# Substitutions in a minibinder against an alphaproteobacterial PAS domain-containing protein

The binder covered one face of a long helix near the target's C-terminus, together with a neighbouring patch of strands and a loop leading into another helix. Much of this surface was nonpolar, with polar and charged side chains around its rim. The target was a PAS domain-containing protein from Alphaproteobacteria, and the binder was a 63-residue design with three helices.

Target sequence: METHLPEALSAYLRDSRVALAIASAEDDNPLLFVNQAFCTLTGYDADDVLGRNCRMLQRQATNEEARARLREFLAQPRQANVRTPIVNFRKDGTPFVNLLYMSRLRGTDGTVRFMFASQFDVSRSQPDLLADYDEQLAATLGRLAPIAGDAGIVVEGTLLAIANTAATVAQAKIMLDDLNRADHE

Starting binder: MSEAEKKRIFEGGFEFFLTFPEEELERYVEKLERKMRRDGPGPDSVREELFLRAMREVLRMRR

Folding the sequences together gives this model.
Amino acid sequence: METHLPEALSAYLRDSRVALAIASAEDDNPLLFVNQAFCTLTGYDADDVLGRNCRMLQRQATNEEARARLREFLAQPRQANVRTPIVNFRKDGTPFVNLLYMSRLRGTDGTVRFMFASQFDVSRSQPDLLADYDEQLAATLGRLAPIAGDAGIVVEGTLLAIANTAATVAQAKIMLDDLNRADHE
Amino acid sequence: MSEAEKKRIFEGGFEFFLTFPEEELERYVEKLERKMRRDGPGPDSVREELFLRAMREVLRMRR
Repeated sequence: METHLPEALSAYLRDSRVALAIASAEDDNPLLFVNQAFCTLTGYDADDVLGRNCRMLQRQATNEEARARLREFLAQPRQANVRTPIVNFRKDGTPFVNLLYMSRLRGTDGTVRFMFASQFDVSRSQPDLLADYDEQLAATLGRLAPIAGDAGIVVEGTLLAIANTAATVAQAKIMLDDLNRADHE
Repeated sequence: MSEAEKKRIFEGGFEFFLTFPEEELERYVEKLERKMRRDGPGPDSVREELFLRAMREVLRMRR
């Protein structure tokens, strides 16, 4: 079945510590796979979400800017990835801000087969936890690439974007430290 | 500074500042605005403006 995620990919992703979801690139992007970290983050079981579009997590939240960014990414095949905060709700109704990452998984013929997504709750986070998440996501994508390659799937890379984010965070931290020192002088 | 680098600085700053309480972020905006007026243009001005815009966007989004 063309909508079937190769077992090697799902087996590797299942054990990842970062929240992950894979959707079909066809139709309205129904979820094909979520891991335990996703279920823990959202409070949903896999059976609650498989076959549905992830927008179900948004409920009635408007998310105007996030939706615009996602539409742009989907309409721009040369855009390697998108990363945007988006309001989601846990199964129990608790709202959180999900830093959504999304990129494409292509067949060797260039056809988009799947959408890769990762999630991180920034509303209950600290800067160090975000840095840890970025490192783990980069490692997950880096190790996924050869596994996917053996299954005829090309992972559109984003390791450079994540590394650049870490450098930017370091610069922002230095700026904030300088602002604090200037005030005490 | 290239447009791609500016985009990365804005986006990375935005993600970082999302992790701060709103009240703390408001104080940093005031401190940065004051510093920028005091010091005028300098080698860090473009990055500081991008971080200022990122902090303001976080505050706007959380309303």

Every structure and effect described here was a computational prediction, with nothing measured in a laboratory.

## 1. E15A, R62K

The E15A and R62K mutant was predicted to bind more tightly than the starting design. In binder helix 1, Glu15 had lain against target Leu99 and formed a salt bridge with Arg83, whereas alanine kept only the leucine contact. Position 62, in helix 3, made no steady contact in either form. Removing a charge beside a nonpolar patch may have outweighed the lost salt bridge, although neither substitution was tested alone. Both entered the parent sequence, the best design so far.

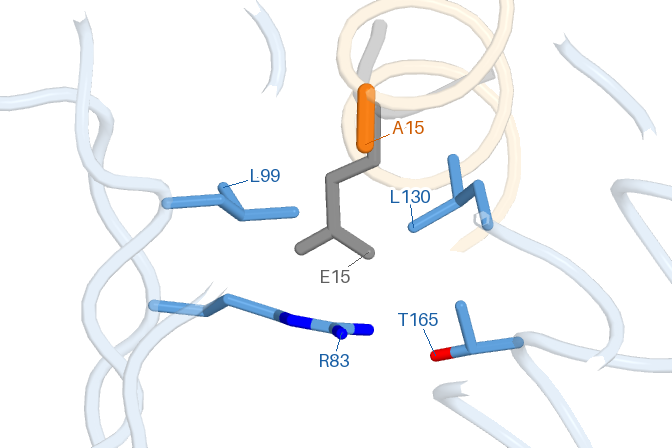
E15A is shown near target Arg83 and Leu99, with the old side chain gray, the new one orange and target residues blue. In every panel, a dashed line is a polar contact in that particular model; the text counts only contacts that most of the models share.

## 2. F16A, T19F

Together, F16A and T19F were expected to hurt binding severely. In helix 1 of the parent sequence, Phe16 had nestled among target Pro127, Val169, Ala172, Lys173 and Leu176, while Thr19 had met Gln126, Pro127 and Leu130. The mutant could not be placed reliably on the target and was dropped. Emptying one site, crowding the other, or both could have been responsible.

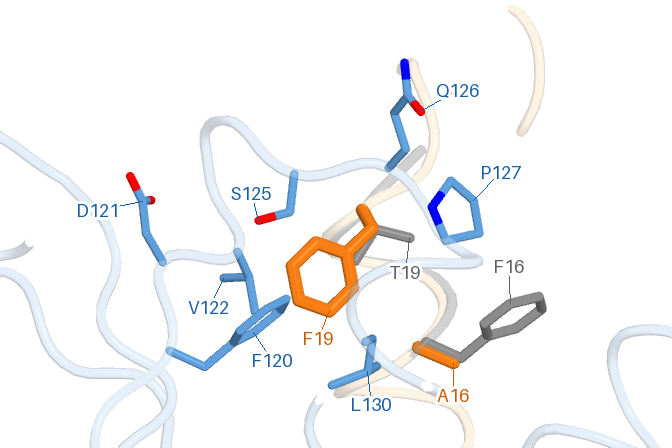
T19F and F16A are overlaid on the parent pose near target Gln126, Pro127 and Leu130.

## 3. F17L

F17L alone was predicted to be strongly deleterious and was discarded. Phe17, in binder helix 1, had rested on target Ala172 and Leu176, and with leucine no dependable binding pose emerged. Since leucine is also hydrophobic, the ring's size or flat shape probably mattered.

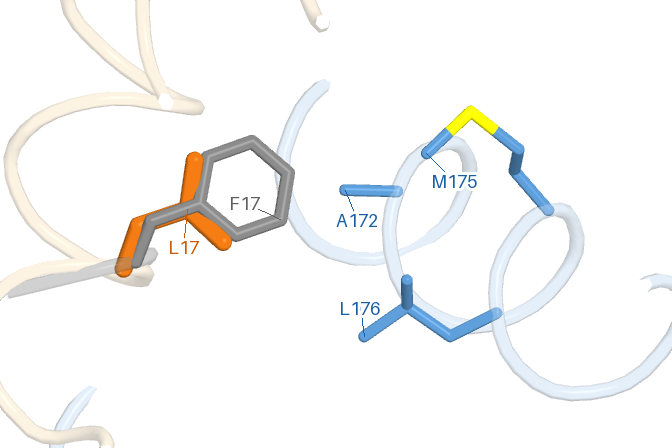
F17L is superimposed on the parent pose beside target Ala172, Met175 and Leu176.

## 4. K6E, T19S

With K6E and T19S, both in helix 1, the mutant was expected to be a weaker binder. Binder Lys6 had no regular partner, whereas Thr19 had touched target Gln126, Pro127 and Leu130. Serine lacks threonine's methyl group and may have filled that site less well, but the new pose was uncertain and the charge reversal could also have contributed. Neither substitution was kept.

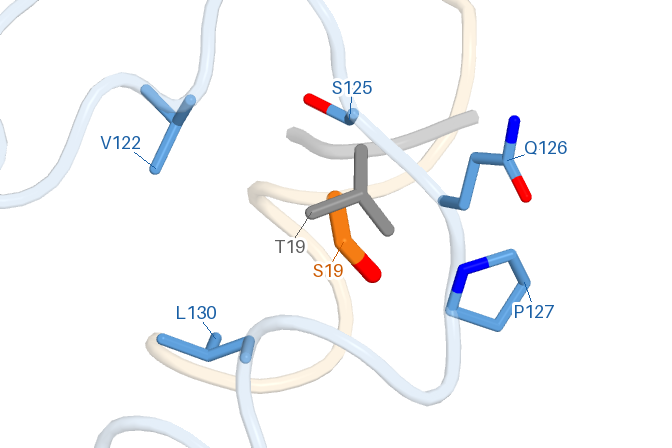
T19S is shown with target Ser125, Gln126, Pro127 and Leu130.

## 5. A15I, M36L

A15I with M36L was predicted to be beneficial. Where binder Ala15 had reached only target Leu99, isoleucine also reached Pro85 and Leu130, a plausible fit of a branched hydrocarbon to a nonpolar patch. Position 36 in helix 2 stayed outside the interface. Elsewhere, binder Glu48 gained contact with target Met175, while target Glu65 lost both a like-charge approach from binder Glu57 and a salt bridge with binder Arg60. The credit could not be divided, and both substitutions were carried forward.

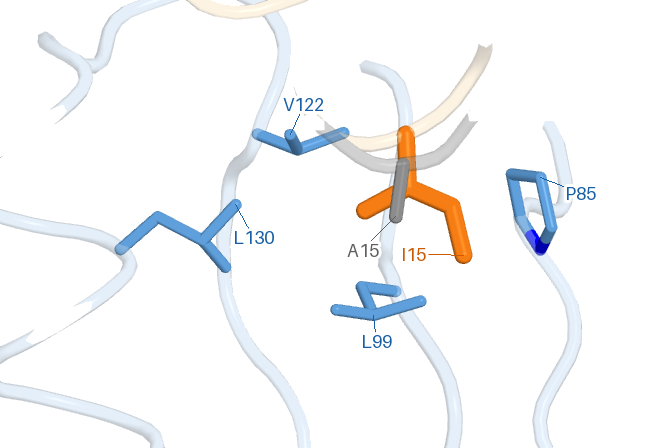
A15I is shown among target Pro85, Leu99, Val122 and Leu130.

## 6. F16Y

On its own, F16Y was predicted to be neutral. The tyrosine retained contacts with target Pro127, Val169, Ala172 and Lys173 but lost Leu176. The site apparently accepted an extra hydroxyl on the ring without profiting from it, and the parent sequence kept Phe16.

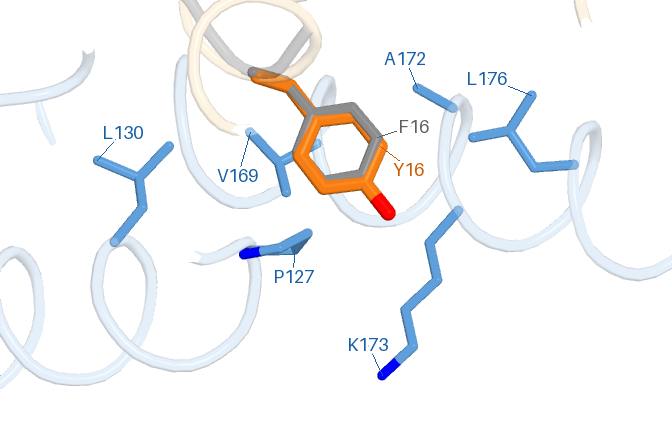
F16Y is shown among target Pro127, Val169, Ala172, Lys173 and Leu176.

## 7. G12K, L59I

The mutant carrying G12K and L59I was predicted to bind more weakly and was set aside. Gly12, in binder helix 1, had only grazed target Thr168 and Val169. Lysine instead met Ile174 and formed a salt bridge with Asp177, further along the target helix. Meanwhile, binder Ile15, Phe16 and Tyr28 lost their packing against target Leu130, Leu176 and Asn180, respectively, suggesting a shifted pose that cost more than the salt bridge supplied. Position 59 in helix 3 had no steady contact before or after.

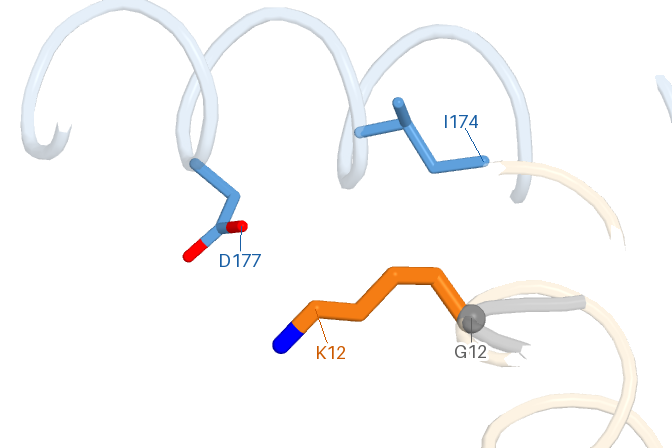
G12K is shown near target Ile174 and Asp177, with the parent binder overlaid on the new pose.

## 8. G12K, E48N

Pairing G12K with E48N was expected to hurt. This time binder Lys12 lay against target Thr165 and Thr168 and hydrogen-bonded to the former. In helix 3, the shorter Asn48 kept little of the contact Glu48 had made with target Met175. Both lysine mutants fared poorly despite new polar contacts, hinting at limited room at position 12, though each carried a second substitution. The parent sequence stood.

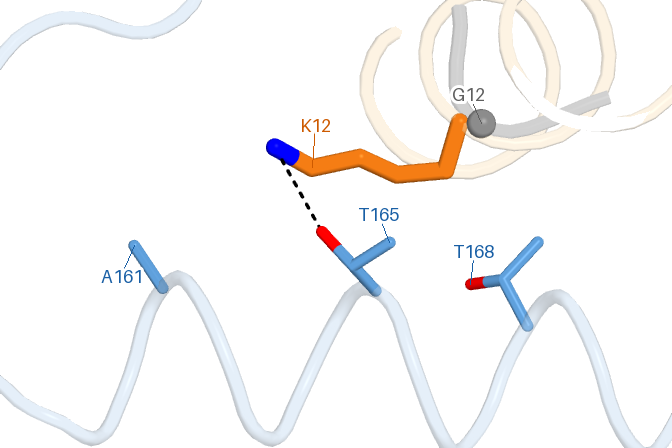
G12K is shown beside target Ala161, Thr165 and Thr168.

## 9. I9V, F16Y

I9V combined with F16Y left predicted binding about the same, and the pair was not adopted. Position 9 in binder helix 1 just brushed target Thr168 as either isoleucine or valine, so the smaller residue presumably had little to lose. Binder Tyr16 again preserved the phenylalanine's contacts except for target Leu176.

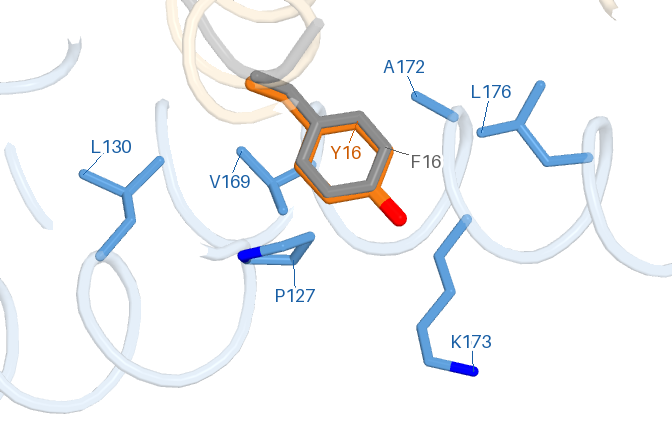
F16Y is shown with target Pro127, Val169, Ala172, Lys173 and Leu176.

## 10. G12V, K31L, L32M

G12V, K31L and L32M produced what was expected to be a much weaker binder. In helix 2, Lys31 had lain along target Leu179, hydrogen-bonded to Asn180 and formed a salt bridge with Asp183, while Leu32 had covered Met175 and Leu179. Leucine at position 31 could supply neither polar interaction, and valine added bulk at position 12, close to the target helix. With no trustworthy pose for the mutant, the cause remained unresolved, and all three were rejected.

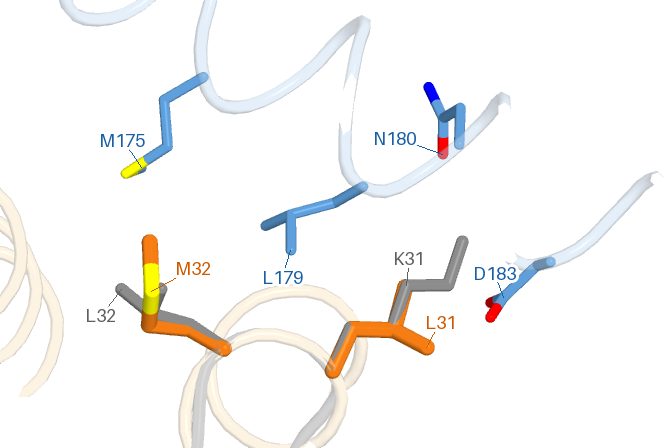
K31L and L32M are overlaid on the parent pose near target Met175, Leu179, Asn180 and Asp183.

## 11. F16Y, R53E, V58A

The combination of F16Y, R53E and V58A was expected to help, and it became the parent sequence. Binder Tyr16 behaved as before, and positions 53 and 58 in helix 3 had no consistent target contact in either form. However, binder Met61 newly settled against target Pro85 and Ile86. Because F16Y alone had been neutral, the helix 3 substitutions may have acted indirectly, perhaps by letting the end of that helix approach the target strand.

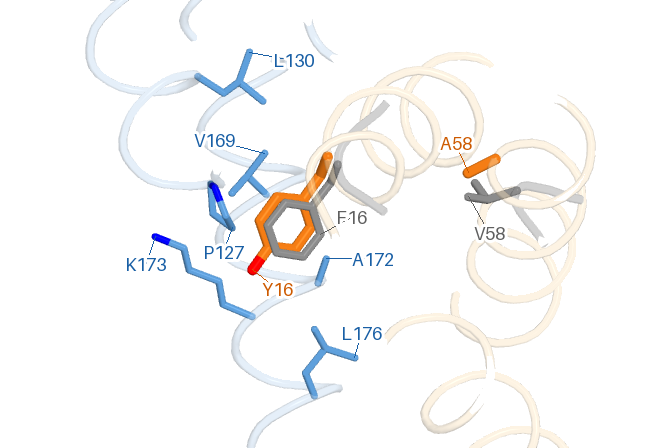
F16Y and V58A are shown with target Pro127, Val169, Ala172, Lys173 and Leu176.

## 12. F14I

The single mutant F14I was predicted to bind more tightly and was carried forward. Phe14 in binder helix 1 had leaned on target Pro85, which isoleucine scarcely reached, so the local contacts did not explain the gain. Elsewhere, binder Leu18 picked up target Val97, and binder Lys62 hydrogen-bonded to the backbone of target Ser123. Binder Met61 lost target Ile86, and the like-charge approach of binder Glu57 to target Glu65, which had returned in mutant 11, disappeared. The smaller side chain may have let the binder seat itself better.

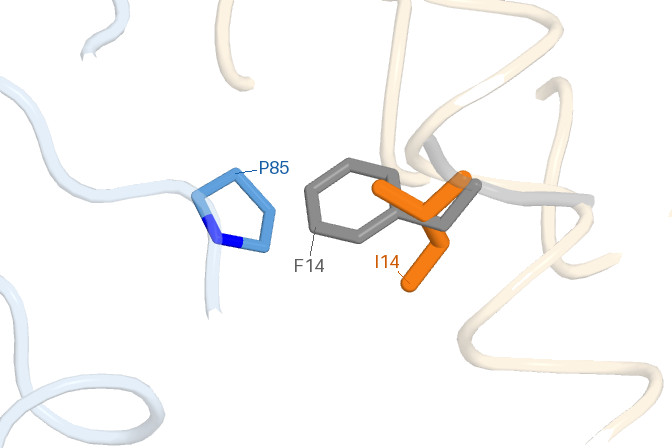
F14I is shown next to target Pro85.

## 13. I9L, F17Y, F51L

As a set, I9L, F17Y and F51L were predicted to be highly deleterious. Phe51 in binder helix 3 had spanned target Thr168, Gln171, Ala172 and Met175. Binder Phe17 had also covered Ala172, while Ile9 had only skimmed Thr168 and Gln171. The mutant had no convincing pose and was abandoned. Losing one ring and adding a hydroxyl to another may have disrupted their shared packing, but no single cause was isolated.

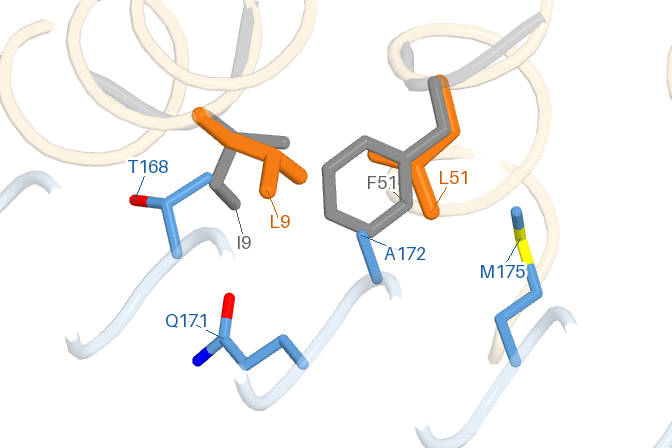
F51L and I9L are superimposed on the parent pose beside target Thr168, Gln171, Ala172 and Met175.

## 14. L18I, K35N

Weaker binding was predicted for L18I with K35N, and neither was retained. In helix 1, Ile18 kept the leucine's contacts with target Pro85, Val97 and Val122 and added Ser123. In helix 2, Asn35 still touched target Leu179. Binder Ile14, Ile15 and Met61 gained packing, but Lys62 lost its hydrogen bond to target Ser123. That loss may have mattered, although the contacts gave no clear explanation.

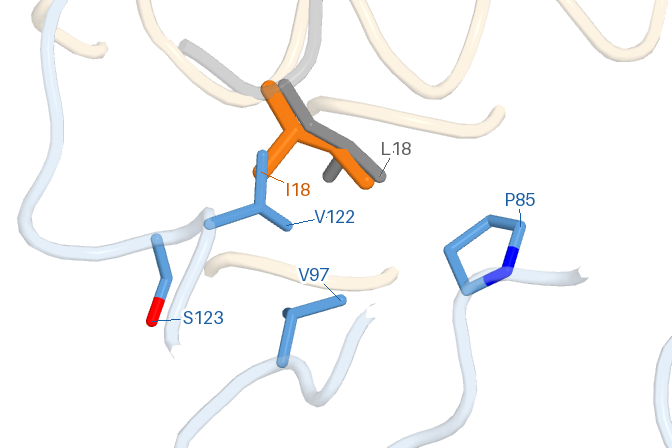
L18I is shown among target Pro85, Val97, Val122 and Ser123.

## 15. E11D, L18I, E48Q

The E11D, L18I and E48Q mutant was predicted to bind far more weakly and was not kept. In helix 1, the shorter Asp11 preserved the salt bridge to target Arg69 but no longer packed against it, and Ile18 lost target Pro85. Binder Gln48 still met target Met175. The gains and the loss seen elsewhere in mutant 14 recurred, and binder Met61 also lost target Val97. Isoleucine's branch near the backbone might have suited position 18 poorly, but L18I was never tested alone.

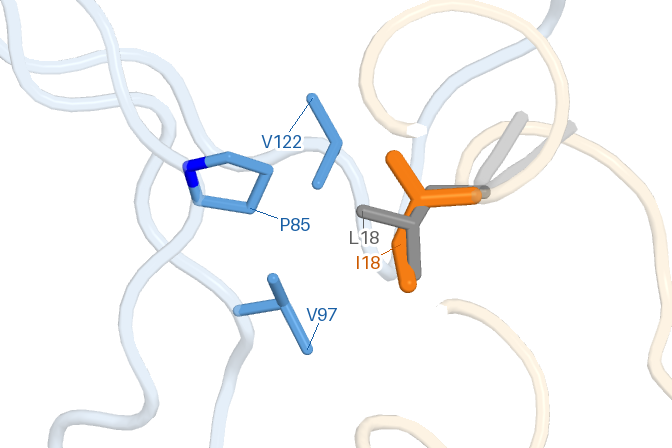
L18I is shown with target Pro85, Val97 and Val122.

## The best design and what the target favored

Mutant 12 was the best overall and was expected to be a far stronger binder than the starting design. It had a confidently modelled interface and carried F14I, E15I, F16Y, M36L, R53E, V58A and R62K.

Final binder: MSEAEKKRIFEGGIIYFLTFPEEELERYVEKLERKLRRDGPGPDSVREELFLEAMREALRMKR

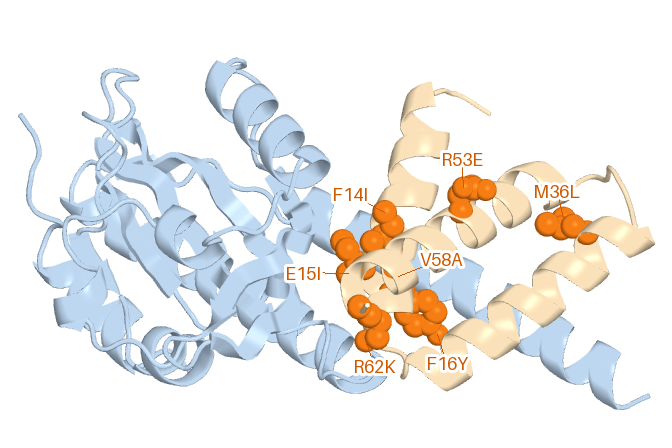
The final complex is shown with the target pale blue, the binder pale orange and side chains that differ from the start as orange spheres.

The predictions favored aromatic residues around target Ala172: phenylalanine or tyrosine at binder position 16, and phenylalanine at 17 and 51, with the clearest evidence at 17. Toward the target's strands and loop, they favored isoleucine at 14 and 15, leucine at 18 and threonine at 19, supported by binder Met61 and Lys62. Binder Leu32 covered the nonpolar stretch of the long helix, while Glu11 and Lys31 paired with target Arg69 and Asp183 at the rim.

The predictions disfavored designs that removed those aromatic rings, enlarged binder Gly12 or replaced Leu18, Thr19 or Lys31, though most of this evidence came from combined substitutions. Overall, they appeared to favor well-fitted nonpolar side chains over additional salt bridges.